# Mutating a nanobody against chemotaxis protein CheA

The target was chemotaxis protein CheA from Desulfovibrio.

Target sequence: MQGNDEVRSLFEEESRERLAAIERGLLDLEKHGADADQAMIHGIFREAHSVKAGANLLGLKSIESLAHKLENVLEMIRRGELTPTGRIVSILLEGLDALQDLLEDLDGSESRDISRPLERLARVESLRR

Starting nanobody, numbered sequentially rather than by an antibody scheme: QVQLQESGGGLVQAGGSLRLSCAASGNISSIRSMGWYRQAPGKEREFVASITRLGVTDYADSVKGRFTISRDNAKNTVYLQMNSLKPEDTAVYYCAVSSGRRLTSVSEADYWGQGTQVTVSS

Modelled complex:
């Protein structure tokens, strides 16, 4: 359907822009660590949330799951519950790479193996037990 | 292994423009950032500009506003548009790529091109 293709194309374009904003923020976070700007952290959290919400509306469960894990880790950083070390930022960036790979082929996204980035992000989420 | 092919260097008068190109080939799937460095005679190689797969750019202060980096992911090619050139821009310009996202120090580059000479006459 043309309408569905147009909605998916808009999601792809908007999400690519949101991922670029998240990447810029993550590179800044890597540079500044615990001294990173809280407004910037809030911004990239909101970008991840928006990608998750759009993926949910379109039934794109793999994209939604990755965006949700990114969102959760960013939330922990925002709350001061997790220090954004170079290792943690690297794991977030790997998740972002996986999201970009899914966005580049939405039709194939639900069958692509994303178990590794999901597992690495889940391990980061568990660091506060 | 990655191969980098630079082109576009040359001689230009101050105030002029040049556009450099660098095409990457080989095992390019791991490349996350591409960039340009330069080395003037008797000086150390220095960062000029970089761009990530997602299009996030960074520039050295000395070129900001005059140089623009861009990339064509389908062609695995990075470009450097150099405007308002000054004699102090004279150098060999090197293309570099990295599997990392930070490409601002020489140690962050994984592969280098052979370089292309840019000479800006007064």
């Amino acid at each position: 359907m043309q309408g569905n293709d147009e909605v998916r194309s808009l999601f792809e374009e908007e999400s690519r822009e949101r991922l670029a904003a998240i990447e810029r923020g993550l590179l800044d976070l890597e540079k500044h660590g615990a001294d990173a700007d809280q407004a910037m952290i809030h911004g990239i959290f909101r970008e991840a949330h928006s990608v998750k919400a759009g993926a949910n509306l379109l039934g794109l469960k793999s994209i939604e799951s990755l965006a949700h894990k990114l969102e959760n880790v960013l939330e922990m950083i925002r709350r001061g519950e997790l220090t954004p070390t170079g290792r943690i930022v690297s794991i977030l960036l790997e998740g972002l790479d996986a999201l970009q790979d899914l966005l580049e082929d939405l039709d194939g996204s639900e069958s692509r193996d994303i178990s590794r980035p999901l597992e690495r992000l889940a391990r980061v989420e568990s660091l506060r037990r | 292994q990655v191969q980098l092919q630079e082109s576009g260097g040359g001689l230009v008068q101050a105030g002029g423009s040049l556009r450099l190109s660098c095409a990457a080939s080989g095992n390019i799937s791991s490349i996350r950032s591409m960039g340009w460095y330069r080395q003037a005679p008797g000086k150390e190689r220095e960062f000029v500009a970089s761009i990530t797969r997602l299009g996030v750019t960074d520039y050295a202060d000395s070129v900001k506003g005059r140089f623009t980096i861009s990339r064509d992911n389908a062609k695995n090619t990075v470009y450097l548009q150099m405007n308002s050139l000054k004699p102090e821009d004279t150098a060999v310009y090197y293309c570099a790529v990295s599997s990392g996202r930070r490409l601002t120090s020489v140690s962050e580059a994984d592969y280098w091109g052979q370089g292309t000479q840019v000479t800006v006459s007064s």

All structures and effects on binding were computed, not measured, with each outcome reflecting how a structure prediction model rated the interface.

## Variant 1: R101Y

In the binder's CDR3, R101 lay against target E23 and L93, formed salt bridges with E23 and D97, and hydrogen-bonded to the L93 backbone. Its mutation to tyrosine was predicted to be advantageous, and the variant became the incumbent, the design on which further mutations were made.

Y101 kept the contacts with target L93 and both packed against and hydrogen-bonded to D97, while binder R53 gained a salt bridge to D97. An aromatic ring probably suited this partly nonpolar patch better than a flexible, charged chain.

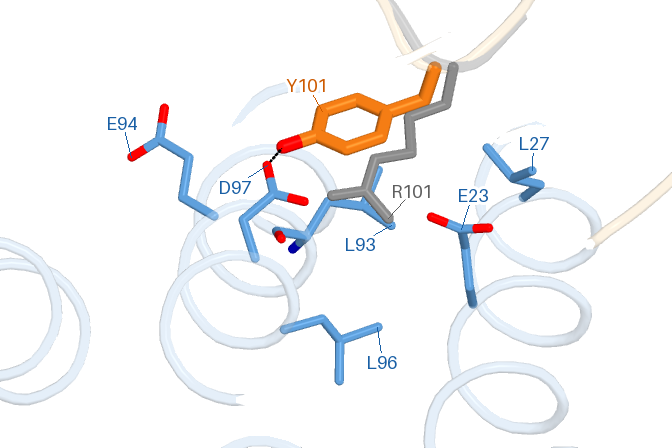
R101Y near target E23, L93 and D97, with the old side chain in gray, the new one in orange and target residues in blue. Dashes in these pictures mark polar contacts in a single prediction; some don't hold up in repeat predictions, and the text doesn't count them.

## Variant 2: R53H

Binder R53, in CDR2, formed salt bridges with target D97, D101 and E104 and rested against Q100. With histidine in its place, the design ranked far worse than the incumbent.

The variant could not be placed reliably on the target. Histidine is shorter than arginine and mostly uncharged at neutral pH, so it was probably a poor partner for the acidic cluster.

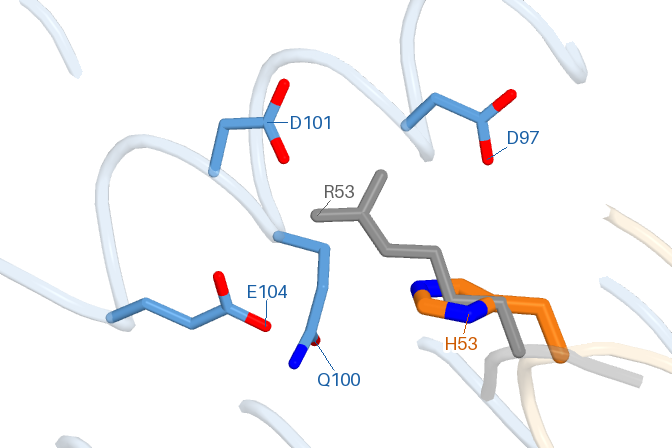
R53H with target D97, Q100, D101 and E104.

## Variant 3: R53D

The same binder arginine, paired with target D97, D101 and E104, was next changed to aspartate. The calculation strongly disfavored this mutation, and R53 stayed.

No dependable binding arrangement emerged. A negative side chain facing a cluster of carboxylates would be expected to turn attraction into repulsion.

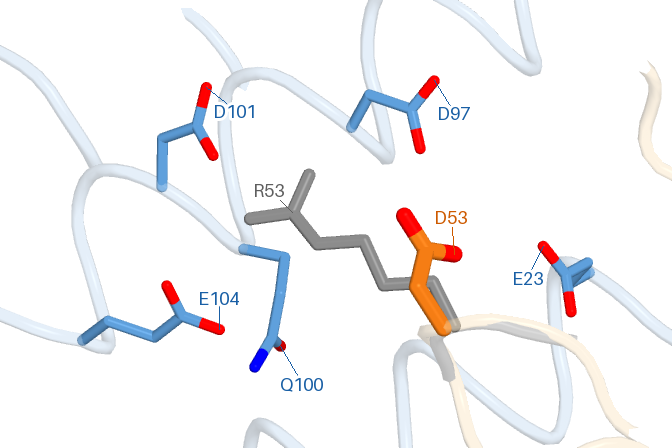
R53D laid onto the incumbent's pose, near target D97, D101 and E104.

## Variant 4: V56Y

Binder V56, in CDR2, sat against target A20, E23 and R24. Tyrosine at this position was computed to be favorable and joined R101Y in the incumbent.

Y56 lay along target R24 and L27 and hydrogen-bonded to D28 and K31, although binder L54 lost contact with target A20. The longer side chain apparently helped by reaching polar partners farther along the helix.

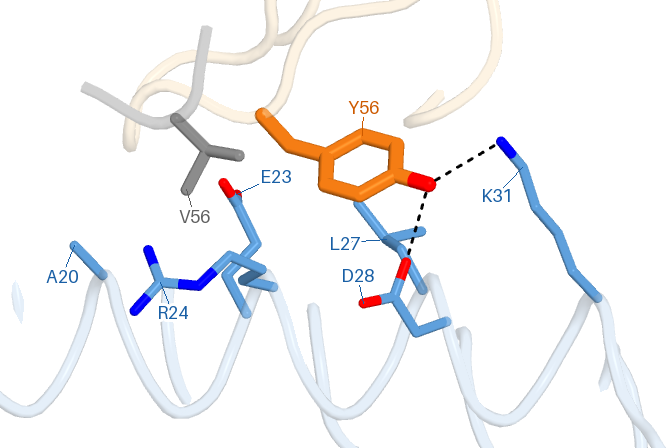
V56Y with target A20, E23, R24, L27, D28 and K31.

## Variant 5: Y56Q

Glutamine replaced binder Y56, which had covered target R24 and L27 and hydrogen-bonded to D28 and K31. The variant was far inferior by the score and was dropped.

Q56 touched target E23, R24 and L27 but made no bond to D28 or K31. Glutamine can form hydrogen bonds, yet it probably lacked the reach and rigidity needed here.

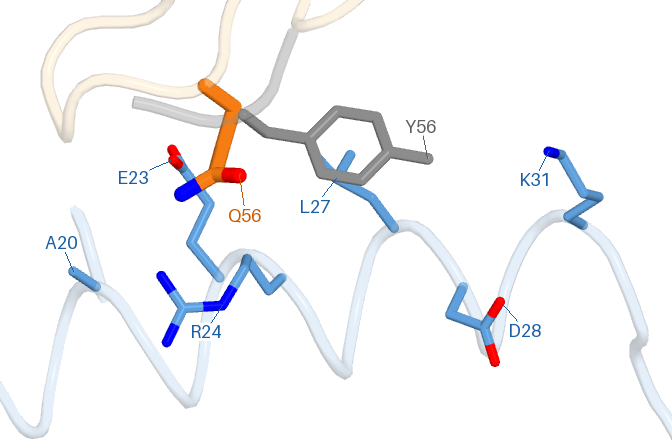
Y56Q with target E23, R24, L27, D28 and K31.

## Variant 6: T52N + L54A + Y56F

Three CDR2 residues changed together. Binder T52 had touched and hydrogen-bonded to target E23, binder L54 had nestled among target L19, E23, L96 and Q100, and binder Y56 had engaged target R24, L27, D28 and K31. The combination was predicted to be severely damaging, and the incumbent stood.

The modelled complex was too uncertain to read contacts from. A smaller side chain at 54, a missing hydroxyl at 56 and altered geometry at 52 could each have contributed, but their effects could not be separated.

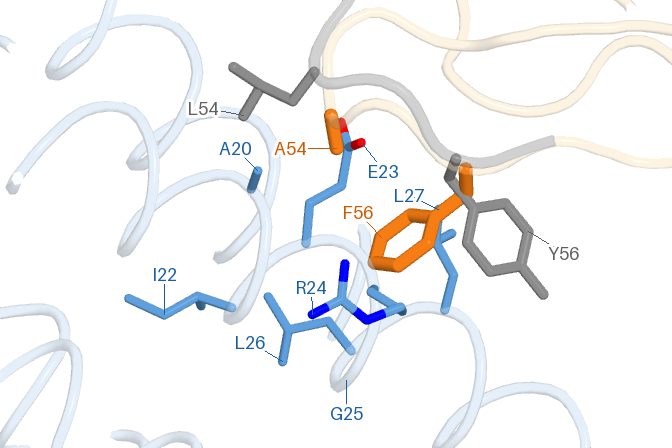
Y56F and L54A laid onto the incumbent's pose, near target A20, E23, R24 and L27.

## Variant 7: I28T + D58E + G100D

Binder I28 in CDR1 and G100 in CDR3 had no consistent contact with the target, and D58 in CDR2 only grazed target K31. The variant ranked better, and all three mutations passed into the incumbent.

E58 formed a salt bridge with target K31, while binder T28 and D100 found no lasting partners on the target. Binder Y56 gained packing against target E23. Binder R102 acquired hydrogen bonds to target S90 and the G86 backbone and no longer sat close to the like-charged K31. The extra methylene of glutamate plausibly brought its charge within range, but no single mutation could be credited.

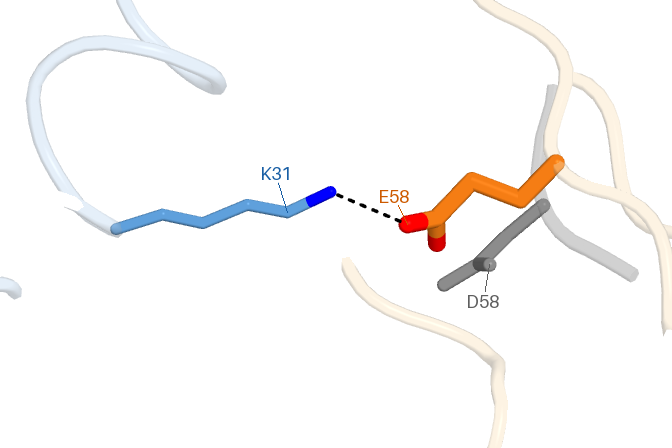
D58E beside target K31.

## Variant 8: Y56Q

In the new incumbent, binder Y56 lay against target E23, R24 and L27, with hydrogen bonds to D28 and K31 and a backbone hydrogen bond to E23. Glutamine in this background was computed to be highly unfavorable and was not kept.

Q56 retained the packing partners and bonded to the backbone of target A20, but not to D28 or K31. Binder Y101 also lost packing against target E94 and D97, and binder R102 lost its bond to target G86, suggesting that the disturbance spread to CDR3.

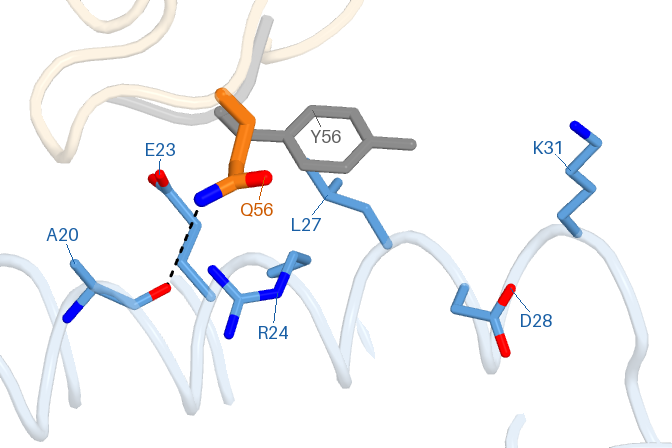
Y56Q with target A20, E23, R24, L27, D28 and K31.

## Variant 9: L54S

Binder L54 occupied the space between target L19, E23, L96 and Q100. The serine variant ranked far worse, so leucine remained.

S54 touched target A20 and E23, hydrogen-bonded to E23 and made a backbone hydrogen bond to R24, but no longer reached L19, L96 or Q100. Binder R53 lost contact with target Q100, as did binder Y56 with target E23. The new polar bonds apparently could not repay the loss of hydrophobic packing.

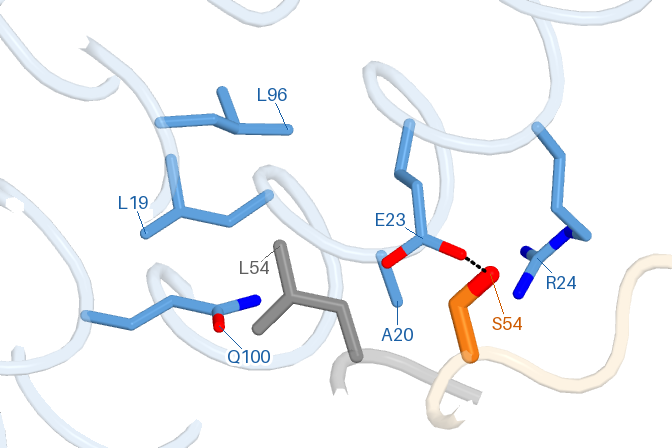
L54S with target L19, A20, E23, R24, L96 and Q100.

## Variant 10: Y101F

Binder Y101 rested on target L93, E94 and D97 and hydrogen-bonded to D97 and the backbones of L93 and E94. Removing its hydroxyl was predicted to be tolerated: the variant ranked about level with the incumbent, which was retained.

F101 packed against the same residues without the hydrogen bonds, and binder R53 gained a bond to the backbone of target D97. The ring therefore seemed to supply most of this position's value.

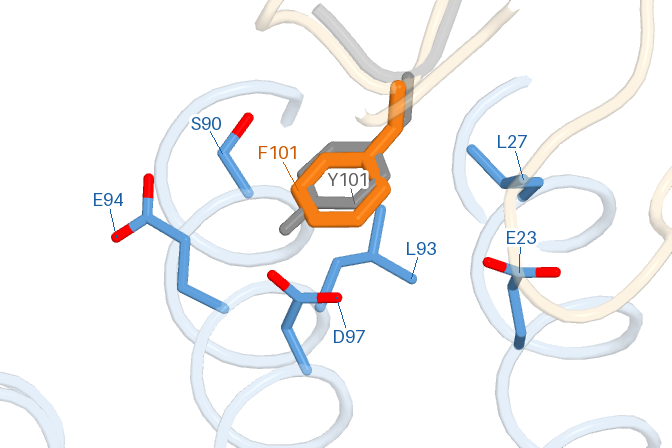
Y101F with target L93, E94 and D97.

## Variant 11: R53D + Y101T + R102S

Binder R53 had paired with the target's acidic cluster, and binder Y101 had covered target L93, E94 and D97. Binder R102 had formed a salt bridge with target E30 and hydrogen bonds with S90 and the G86 backbone. Together, the mutations were heavily disfavored by the calculation, and none was adopted.

The prediction gave no trustworthy placement. R53D alone had been enough to produce such a result in variant 3, so little could be inferred about the other two mutations.

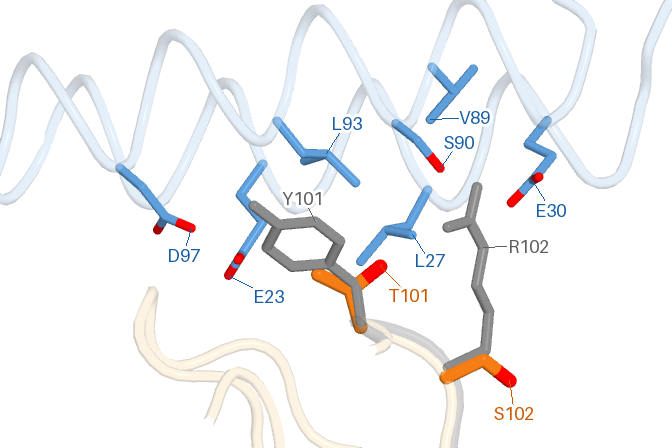
Y101T and R102S laid onto the incumbent's pose, near target E30, S90, L93 and D97.

## Variant 12: R53K

Lysine replaced binder R53, which had bridged to target D97, D101 and E104 and leaned on Q100. The variant was inferior by the score, leaving the incumbent unchanged.

K53 made only glancing contact with target D101. Keeping the positive charge may explain why the penalty was smaller than with histidine or aspartate, but spanning the cluster seemed to require arginine's longer reach and broad guanidinium group.

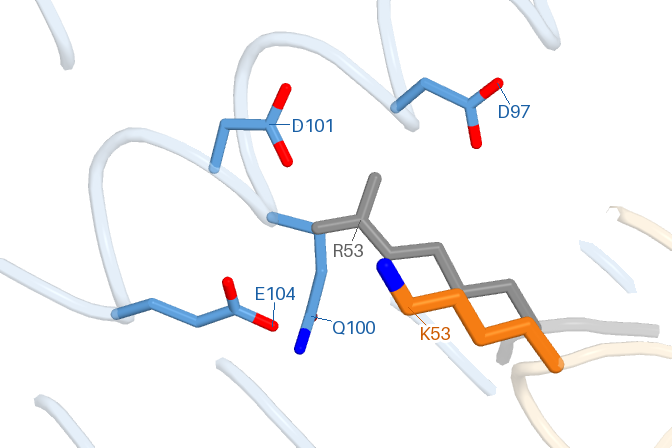
R53K with target D97, Q100, D101 and E104.

## Variant 13: Y56F

Binder Y56, which lay along target E23, R24 and L27 and hydrogen-bonded to D28 and K31, was changed to phenylalanine on its own. The mutation was predicted to be highly damaging and was discarded.

F56 still touched target R24 and L27 but lost E23, D28 and K31, and binder R102 lost its bond to target G86. In contrast to position 101, the hydroxyl appeared essential here. Hydrogen bonds that look alike in a model can differ greatly in predicted worth.

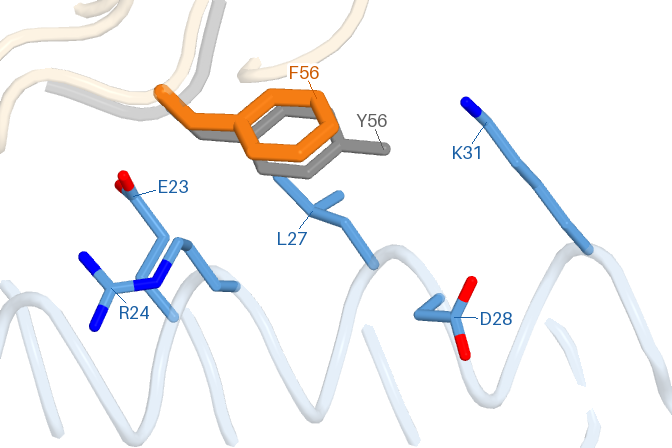
Y56F with target E23, R24, L27, D28 and K31.

## Variant 14: R53F

Phenylalanine was substituted for binder R53, the partner of target D97, Q100, D101 and E104. This design ranked far worse and was set aside.

F53 kept only the packing against target Q100. Binder Y56 lost packing against target E23, and binder Y101 lost its contacts with target E94. Bulk without charge was apparently no substitute for the salt bridges.

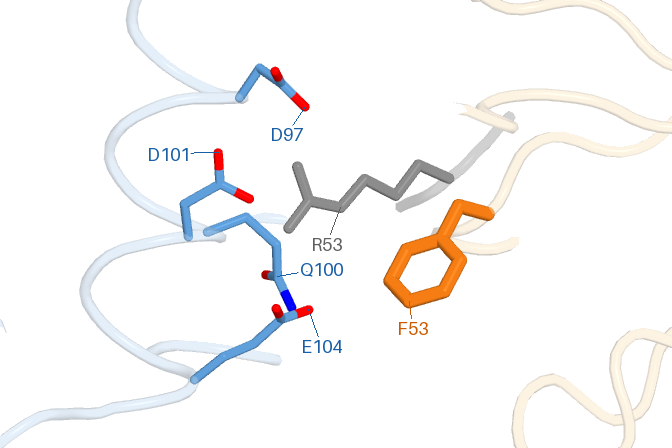
R53F with target D97, Q100, D101 and E104.

## Variant 15: L54I + Y56A + Y101P

Binder L54 had contacted target L19, E23, L96 and Q100, binder Y56 had stretched from target E23 to K31, and binder Y101 had covered target L93, E94 and D97. The combined change was computed to be very unfavorable, and the incumbent held.

I54 kept leucine's partners and added target A20, but A56 touched only E23, and P101 only L93. Binder R32 and R53 gained contacts with target D97. Removal of both tyrosines seemed the likeliest cause, perhaps with proline constraining CDR3, although none of these mutations was tested alone.

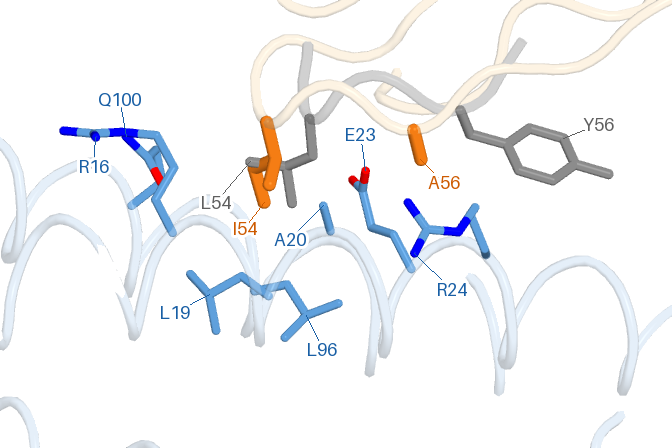
L54I and Y56A with target L19, A20, E23, R24, L96 and Q100.

## Variant 16: Y56D

Aspartate took the place of binder Y56, whose partners were target E23, R24, L27, D28 and K31. By the score, the variant was greatly inferior, and it was not carried forward.

No well-defined complex was predicted. Aspartate was probably too short to reach target K31, and it would have brought negative charge near E23 and D28 while offering little to L27.

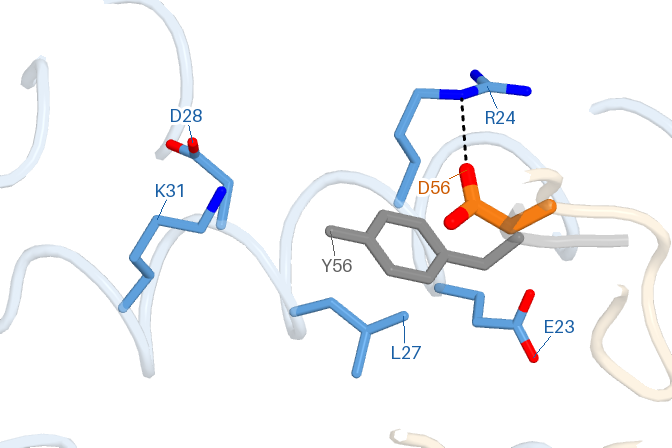
Y56D with target E23, R24, L27, D28 and K31.

## Variant 17: Y56R

Binder Y56, with the same contacts from target E23 to K31, was changed to arginine. The calculation strongly disfavored the result, and tyrosine stayed.

The binder's position was again uncertain. Arginine had ample length but may have been repelled by target R24 and K31. With both charges disfavored, this mixed surface seemed to suit a neutral ring with a polar tip.

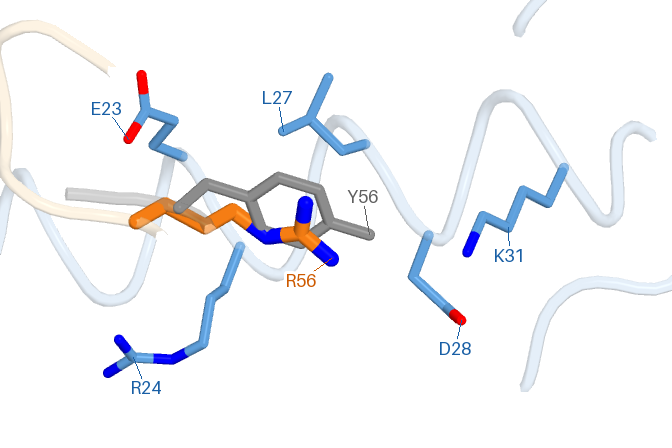
Y56R with target E23, R24, L27, D28 and K31.

## Variant 18: Y101N

Binder Y101, packed against and hydrogen-bonded to target L93, E94 and D97, was mutated to asparagine. The variant ranked worse and did not replace the incumbent.

N101 touched target L93 and hydrogen-bonded to E23 but lost E94 and D97. Binder R32 gained packing against target D97, while binder Y56 lost its contacts with target E23. A small polar side chain apparently could not replace the broad face of a ring.

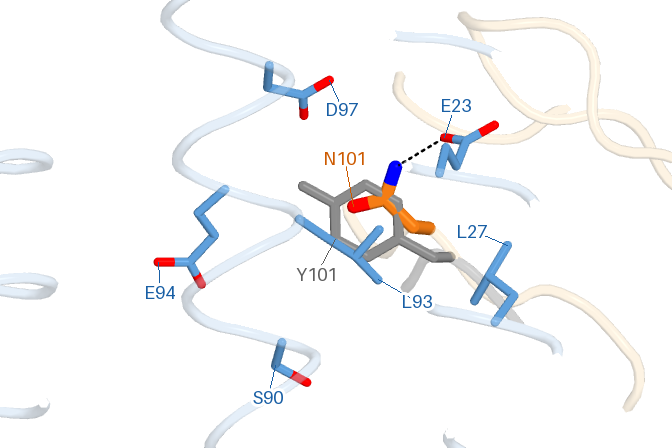
Y101N with target E23, L93, E94 and D97.

## The final design: I28T + V56Y + D58E + G100D + R101Y

The best design overall was variant 7, which included the mutations of variants 1 and 4. It ranked far better than the starting nanobody, and its interface was predicted with confidence.

Final sequence: QVQLQESGGGLVQAGGSLRLSCAASGNTSSIRSMGWYRQAPGKEREFVASITRLGYTEYADSVKGRFTISRDNAKNTVYLQMNSLKPEDTAVYYCAVSSDYRLTSVSEADYWGQGTQVTVSS

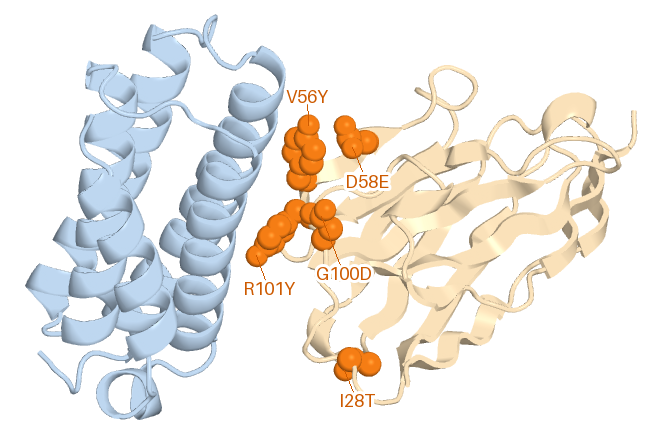
The final complex, with the target in pale blue, the binder in pale orange and side chains that differ from the start as orange spheres.

The predictions favored a binder that met this helical face of CheA mainly through positions 53, 54, 56 and 101. They called for arginine at 53 to span target D97, D101 and E104, and a hydrophobic side chain such as leucine at 54 to reach target L19 and L96. At 56 they favored tyrosine, with its ring against target R24 and L27 and its hydroxyl toward D28 and K31. At 101, either tyrosine or phenylalanine served to cover target L93, E94 and D97.

Polar contacts surrounded this core in the model: binder R32 with target D97, binder T52 with target E23, binder E58 with target K31, and binder R102 with target E30, G86 and S90. Their individual contributions were not isolated.

The predictions argued against replacing binder R53, even with lysine, and against small polar side chains at 54 or 101. At 56, they disfavored removing the hydroxyl, giving up the ring or introducing a charge of either sign.